# Designing an antibody Fv against fumarase D

The target, fumarase D from Enterobacterales: MKNDTTAEDIYAVIGTVVARLLKPGQHLTLHDITAALHQMGESAPGQDVRDACRHAVRLLARQMH

The starting antibody Fv: VH: QVQLVQSGAEVKKPGSSVKVSCKASGGSISSDFISWVRQAPGQGLEWMGWIAPLVDLPNYAQKFQGRVIITADESSNTAYMELNSLKSEDTAVYYCAKLTFFDFTGESISLIFTLDIWGQGTMVTVSS VL: DIVLTQTPLSLPVSLGDQASISCRSSQSLVDGDGNTYLHWYLQKPGQSPKLLIYKASNRASGVPDRFSGSGSGTDFTLKISRVEAEDLGVYFCSQSRLGSLITFGAGTKLELK

Predicted structure:
């Protein structure tokens, strides 16, 4: 259960933070998304969401230069 | 391989509402954003908005604020677009499309926001 | 908002011709990290639009190599080296640089002379 984080779960939490961060006329960066995922993971009440955010942060951070 | 299948054509009277469905198959609707785009006859493409289906968080183009409601139902794997207070100029084909955020093909991830999988379209005709 | 201007709006061709379509943006579509937010879609007669080129020059899956995209900043070009019948339709450029706004050019209709 705890190690069953799927790509779907990871992409879903990414989609959530993107939806909350996007503003008309504003440029959104990978750093903005990664920071929001980290904050969401720290405040999430459920382990599934915390795990998905943690994996999403690792995915995006490893792909950044 | 996700496919998006939309509900059938509709004929509506001015002042009424329409709700178009977009069902995903071969994957989960909640794995991506779903955008809605319309095309009036003989005209170009007009983006209406999108939704993050997992959390039911929509964003709407300014032109459609107050008239459009975009929703998703994870249990039926279906997204919906409802357009209210219909006028004759709302006659169009309405498309749902999967919004893709990232390009993974390079050395690093980049943001792209492209519409790479489209439904077949739903003709909505508004006439007296 | 970012405005995309396509030229020409109609492009009559014979099969086998080379075709070239221009898209100009009111603002740069390249960000400070070098990412490009200009894409091309093809809508064949009676069909849904399909992604053709992303990030100015990358062909989407299944797109033949006779299609090529180029350009930078505000000026972009789509080229078809030898037009085939299945290439007829309307070509749209699109930008996705600014937030939740996706906008499209007015389209270029590629049609037989």
């Amino acid at each position: 259960m705890k190690n069953d984080t799927t790509a779907e779960d990871i992409y879903a939490v990414i989609g959530t933070v993107v939806a909350r961060l996007l503003k008309p006329g504003q440029h959104l960066t990978l750093h903005d998304i990664t920071a929001a995922l980290h904050q969401m993971g720290e405040s999430a009440p459920g382990q599934d969401v915390r795990d998905a955010c943690r994996h999403a942060v690792r995915l995006l951070a490893r792909q950044m230069h | 391989q996700v496919q998006l299948v939309q509900s059938g054509a509709e004929v509506k009277k001015p002042g009424s509402s329409v709700k178009v469905s977009c069902k995903a198959s071969g994957g989960s609707i909640s794995s991506d954003f779903i955008s809605w785009v319309r095309q009036a006859p003989g005209q170009g493409l007009e983006w209406m908005g999108w939704i993050a289906p997992l959390v039911d968080l929509p964003n709407y183009a300014q032109k459609f604020q107050g008239r459009v409601i975009i929703t998703a139902d994870e249990s039926s794997n279906t997204a919906y677009m409802e357009l209210n207070s219909l006028k004759s100029e709302d006659t169009a084909v309405y498309y749902c499309a999967k919004l893709t955020f990232f390009d993974f093909t390079g050395e690093s991830i980049s943001l792209i926001f492209t519409l790479d999988i489209w439904g077949q379209g739903t003709m909505v005709t508004v006439s007296s | 908002d970012i405005v995309l201007t396509q030229t020409p709006l109609s492009l009559p061709v014979s099969l086998g011709d080379q075709a070239s379509i221009s898209c100009r943006s009111s603002q740069s579509l390249v960000d400070g990290d070098g990412n490009t937010y200009l894409h091309w879609y093809l809508q064949k007669p009676g069909q849904s639009p399909k992604l053709l080129i992303y990030k100015a020059s990358n062909r989407a899956s299944g797109v033949p190599d006779r299609f090529s995209g180029s350009g930078s900043g505000t000026d972009f070009t789509l080229k078809i080296s030898r037009v085939e019948a299945e290439d007829l339709g309307v070509y749209f450029c699109s930008q996705s640089r600014l937030g939740s706004l996706i906008t499209f050019g007015a389209g270029t209709k590629l049609e037989l002379k």

The site spanned a target helix from Glu8 to Ala19, a loop from Leu22 to Thr29, and helical residues including Leu30, Ile33, Leu60 and Gln63. The heavy chain (HC) mainly covered the helices, and the light chain (LC) met the loop. Binder residues are labelled HC or LC and numbered sequentially along each chain.

All structures and binding effects described here came from prediction rather than measurement. Each design was built on, and compared with, the best one so far, called the working design.

## Design 1: HC L111F

HC Leu111, in CDR-H3, lay against target Thr29, Leu30 and Ile33. L111F was predicted to render the binder less potent at binding the target and was dropped. No reliable bound structure emerged. The rigid ring may have been too large for the space leucine filled.

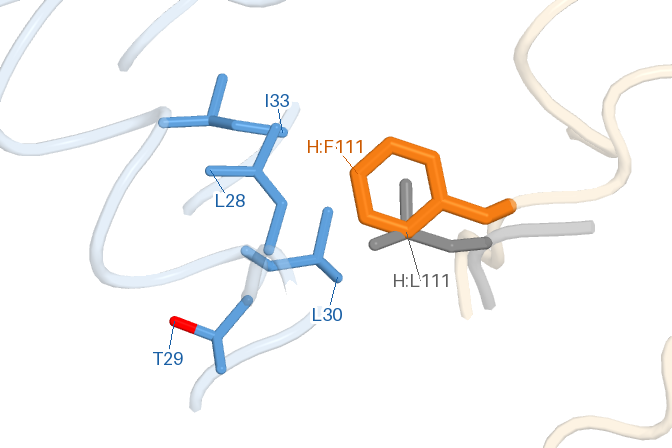
HC L111F beside target Leu28, Thr29, Leu30 and Ile33, with the old side chain gray, the new one orange and the target's residues blue. Only one of the repeated predictions is pictured each time, with dashes for its possible hydrogen bonds; the description keeps to bonds found in a majority of the models.

## Design 2: HC S28R, HC E107M and LC L98E

HC Ser28 (CDR-H1) grazed target Glu8, HC Glu107 (CDR-H3) grazed target Gln63, and LC Leu98 (CDR-L3) rested on target Gly25. Given these mutations, the model expected essentially unaltered binding, so they were not kept. HC Arg28 formed a salt bridge with Glu8, HC Met107 found no lasting contact, and LC Glu98 still met Gly25.

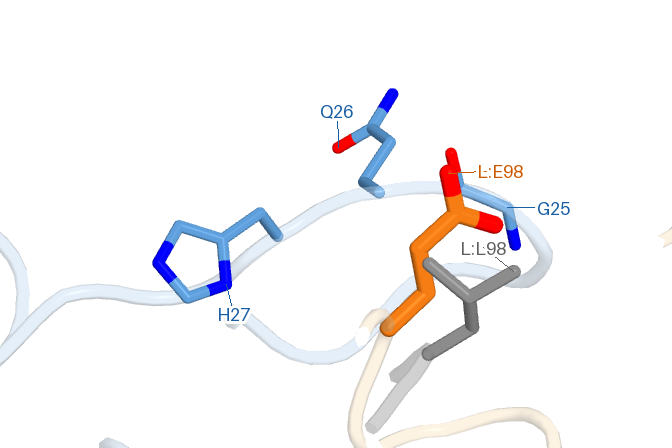
LC L98E with target Gly25, Gln26 and His27.

## Design 3: LC G99F

LC Gly99, in CDR-L3, shared a backbone-to-backbone hydrogen bond with target Gln26. For this binder, G99F was predicted to hinder binding and was discarded. The complex could not be modelled with confidence. Where two backbones approach so closely, there was probably little room for a bulky side chain.

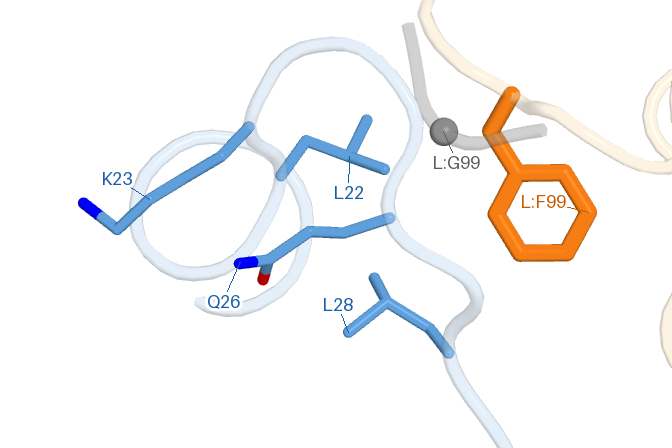
LC G99F with target Leu22, Lys23, Gln26 and Leu28.

## Design 4: LC L98E

LC Leu98, which rested on target Gly25, was mutated alone. Introduced into the working design, L98E produced no net change in predicted binding and was not adopted. Glutamate kept the Gly25 contact, suggesting that it did not require a hydrophobic side chain.

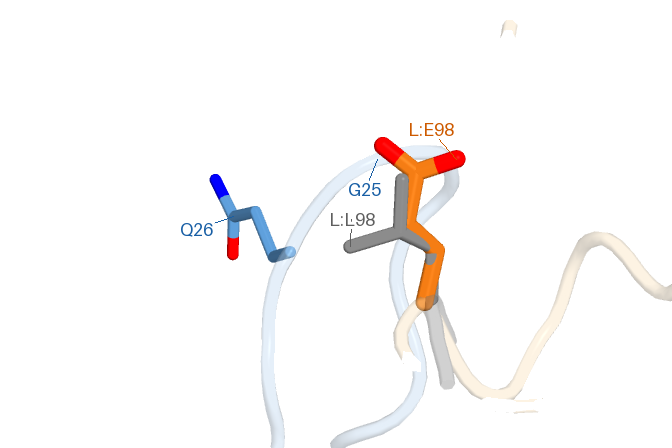
LC L98E with target Gly25 and Gln26.

## Design 5: HC S30R

HC Ser30, in CDR-H1, only brushed target Ala12. S30R weakened predicted binding and was set aside. The model could not settle on a bound arrangement. Although acidic target Glu8 and Asp9 lay nearby, this position may have needed a small side chain.

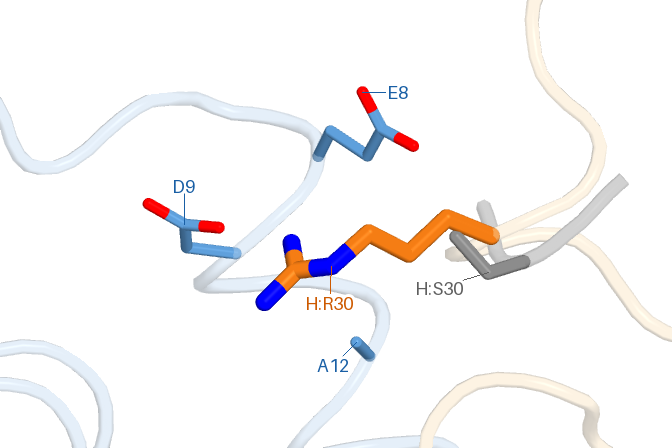
HC S30R, laid onto the earlier design's pose, with target Glu8, Asp9 and Ala12.

## Design 6: HC I109F, HC F113R and LC G99N

In CDR-H3, HC Ile109 contacted target Leu60 and Gln63, and HC Phe113 contacted target Val18. LC Gly99 made its backbone bond to target Gln26. When introduced into this binder, the mutations were predicted to impair binding severely and were dropped. No dependable pose remained. Placing a charge against Val18 was a plausible cause, but any of the three could have contributed.

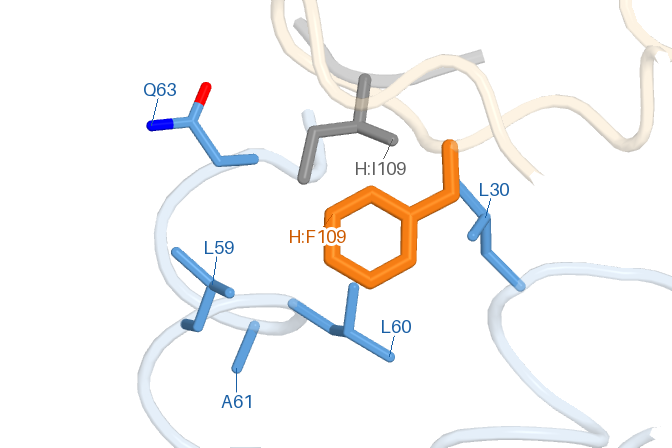
HC I109F, laid onto the earlier design's pose, with target Leu30, Leu59, Leu60 and Gln63.

## Design 7: HC D32Y, HC F101E and HC S108N

HC Asp32 (CDR-H1) had no consistent target contact. In CDR-H3, HC Phe101 covered target Ile14, Gly15 and Val18, and HC Ser108 touched target Gln63. The mutations rendered the binder far less potent in the prediction and were rejected. Its placement became uncertain. Burying a carboxylate on a nonpolar helix face is usually costly, so F101E was a likely contributor, though it was not tested alone.

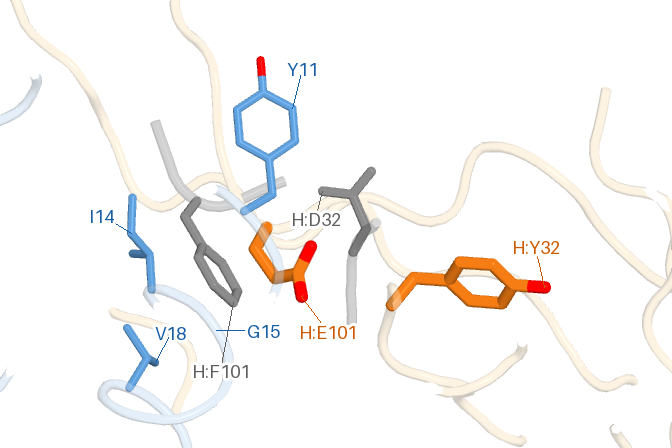
HC F101E and HC D32Y with target Tyr11, Ile14, Gly15 and Val18.

## Design 8: HC S28R

HC Ser28, in marginal contact with target Glu8, was mutated alone. Given S28R, the model expected binding to stay about the same, and the working design stood. The arginine made salt bridges with target Glu8 and Asp9 and a backbone hydrogen bond to Glu8. At the rim of an interface, such pairs may only repay the cost of displacing water and ordering a flexible side chain.

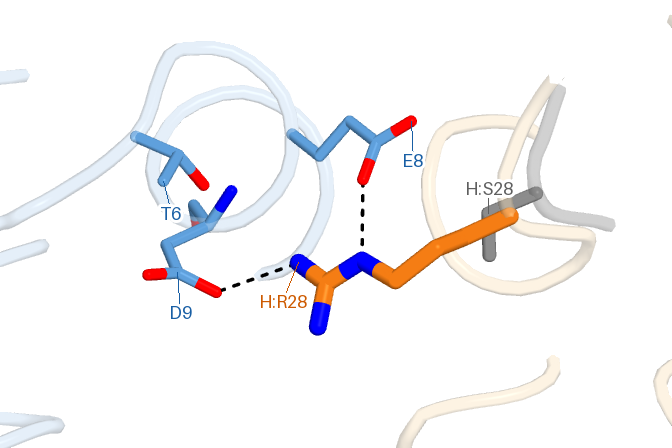
HC S28R with target Thr6, Glu8 and Asp9.

## Design 9: HC L54K

HC Leu54, in CDR-H2, sat against target Ala12. For this binder, L54K was predicted to help binding greatly, and it was carried into the working design.

The lysine kept the Ala12 contact, lay along target Glu8 and formed a salt bridge with target Asp9. Its hydrocarbon stem could apparently stand in for leucine while its charged tip reached the acidic patch. Nearby contacts shifted too. HC Ser30 settled against Glu8, HC Phe33 exchanged target Val18 and Ala19 for Tyr11 and Ile14, and HC Val55 left target Thr16. The gain may therefore have reflected reseating on the helix as well as charge pairing.

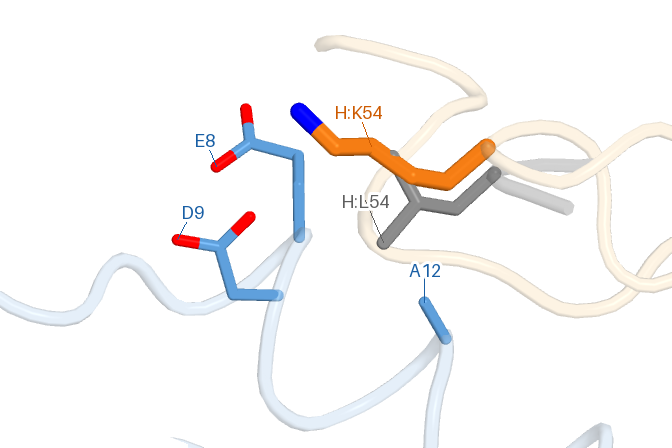
HC L54K with target Glu8, Asp9 and Ala12, the old binder laid onto the new pose.

## Design 10: HC S28R, HC E107M and LC L98E

The mutations of design 2 returned, now alongside HC Lys54. HC Ser28 and HC Glu107 still skimmed target Glu8 and Gln63, respectively, while LC Leu98 now lay on target Gln26 and His27. Introduced into the working design, the set produced a loss in predicted binding and was not kept.

HC Arg28 touched Glu8 without a salt bridge, HC Met107 skimmed Gln63, and LC Glu98 moved to target Gly25. HC Phe33 lost target Ile14, and LC Leu101 lost target Leu22. With HC Lys54 already at the acidic patch, another cation may have had little to offer, but the cause of the loss was not isolated.

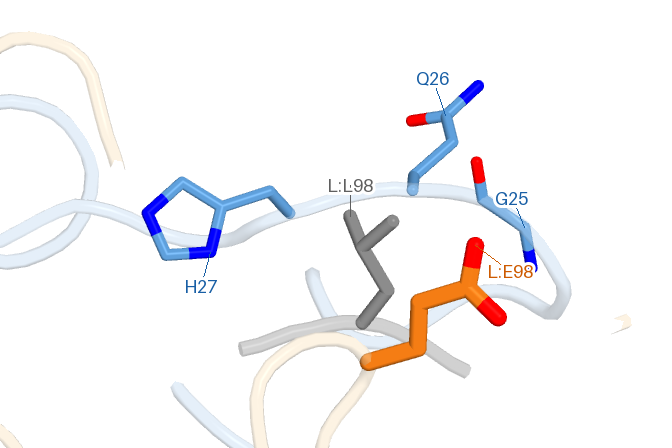
LC L98E with target Gly25, Gln26 and His27.

## Design 11: HC D32R, HC L111H and LC Y37F

HC Asp32 now brushed target Tyr11, HC Leu111 contacted target Leu28, Thr29 and Ile33, and LC Tyr37 (CDR-L1) leaned on target His27. Together the mutations sharply weakened predicted binding and were discarded. No trustworthy complex was obtained. A polar ring at HC 111 might have fitted its largely nonpolar surroundings poorly, although the other two mutations could not be cleared.

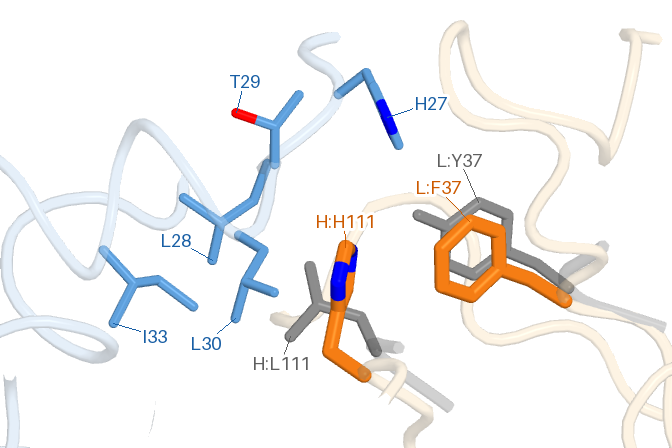
HC L111H and LC Y37F, laid onto the earlier design's pose, with target His27, Leu28, Thr29, Leu30 and Ile33.

## Design 12: HC E107M, LC L98E and LC G99A

HC Glu107 grazed target Gln63, LC Leu98 lay on target Gln26 and His27, and LC Gly99 now only skirted target Lys23 through Gln26. When introduced into this binder, the mutations improved predicted binding, and all three joined the working design.

HC Met107 still grazed Gln63, LC Glu98 met target Gly25, and LC Ala99 lightly touched target Leu22. LC Ser100 took over the Leu22 contact from LC Leu101 and hydrogen-bonded to the backbone of Lys23. A methyl group may have steadied CDR-L3 where phenylalanine had seemed too bulky. However, this design differed from design 10 both in adding G99A and in omitting S28R, so no single mutation could be credited.

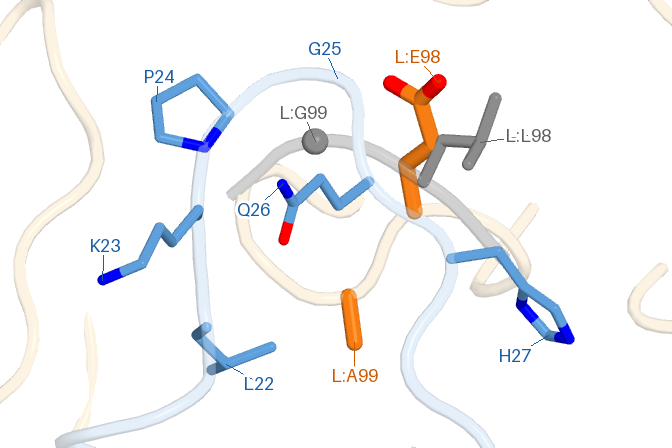
LC L98E and LC G99A with the target loop from Leu22 to His27.

## Design 13: HC S30I

HC Ser30 lay against target Glu8. S30I was predicted to render the binder less potent and was dropped. Isoleucine kept the same contact, so the contacts did not explain the loss. Together with S30R, the result suggested a preference for a small polar residue.

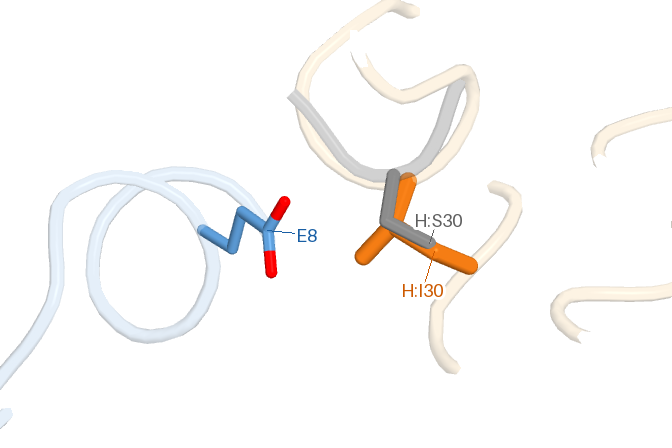
HC S30I with target Glu8.

## Design 14: HC V55I

HC Val55, in CDR-H2, rested on target Ala12. Given V55I, the model expected greatly diminished binding, and valine stayed. Isoleucine left Ala12 and only brushed target Thr16, while HC Trp50 lost target Gly15. One extra carbon may have been enough to lever CDR-H2 away from a closely fitted helix.

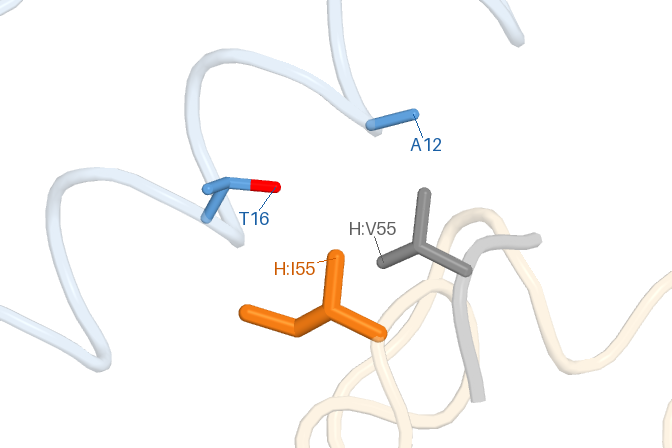
HC V55I with target Ala12 and Thr16.

## Design 15: HC S31M, HC F33S and HC L111V

In CDR-H1, HC Ser31 skimmed target Glu8 and Tyr11, and HC Phe33 covered target Tyr11 and Gly15. HC Leu111 contacted target Thr29, Leu30 and Ile33. For this binder, the mutations were predicted to hinder binding severely and were rejected.

HC Met31 reached target Ala7 and Glu8, but HC Ser33 made no lasting contact, HC Val111 kept only Leu30, and HC Trp50 lost Gly15. Shrinking two hydrophobic side chains probably left gaps, though their separate costs were unknown.

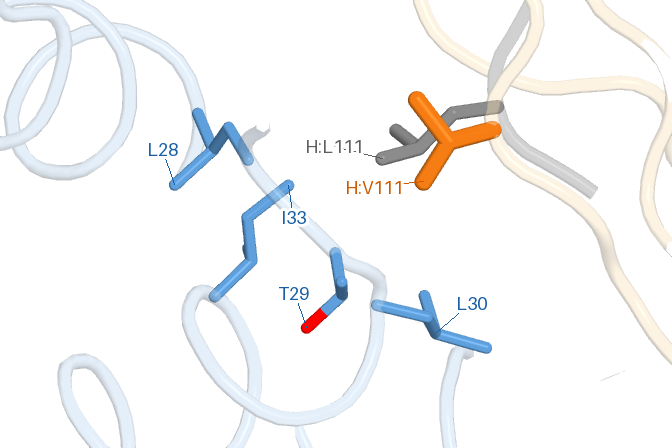
HC L111V with target Leu28, Thr29, Leu30 and Ile33.

## The best design

Design 12 was the best overall, carrying HC L54K, HC E107M, LC L98E and LC G99A. Its interface was modelled with confidence, and its predicted binding was far better than at the start.

Its sequence: VH: QVQLVQSGAEVKKPGSSVKVSCKASGGSISSDFISWVRQAPGQGLEWMGWIAPKVDLPNYAQKFQGRVIITADESSNTAYMELNSLKSEDTAVYYCAKLTFFDFTGMSISLIFTLDIWGQGTMVTVSS VL: DIVLTQTPLSLPVSLGDQASISCRSSQSLVDGDGNTYLHWYLQKPGQSPKLLIYKASNRASGVPDRFSGSGSGTDFTLKISRVEAEDLGVYFCSQSREASLITFGAGTKLELK

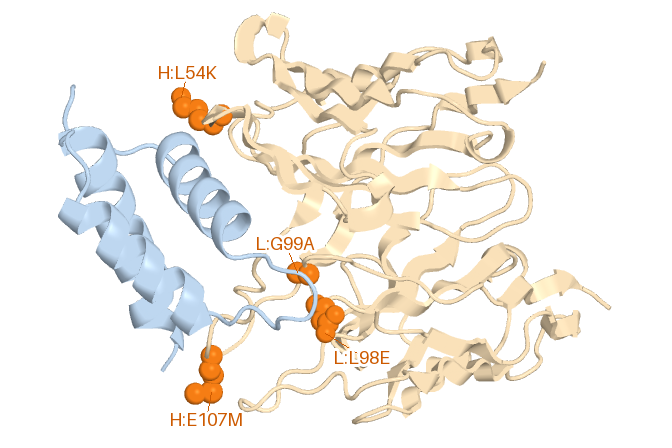
The whole final complex, with the target pale blue, the binder pale orange and the side chains that differ from the start as orange spheres.

## What the target wants

The predictions favored a closely fitted hydrophobic core. HC Phe33, Trp50, Phe101 and Phe113 laid aromatic rings along the target helix from Tyr11 to Ala19, while HC Phe102, Ile109 and Leu111 covered the patch around target Leu30, Ile33 and Leu60. Added bulk was disfavored at HC 55 and 111, where valine and leucine fared best. Designs that put charged or polar residues into this core fared much worse, though always with several mutations at once.

At target Glu8 and Asp9, the predictions favored a long, positive side chain at HC 54, whose lysine paired with Glu8 in the final model. Position mattered as much as charge: arginine brought no gain at HC 28, and serine outperformed both arginine and isoleucine at HC 30.

Along the target loop, LC Asp31, Tyr37 and Arg97 held His27, and LC Ser100 bonded to the Lys23 backbone. Here the predictions favored hydrogen-bonding partners and a small residue at LC 99, where phenylalanine was one to avoid, while LC 98 tolerated either leucine or glutamate.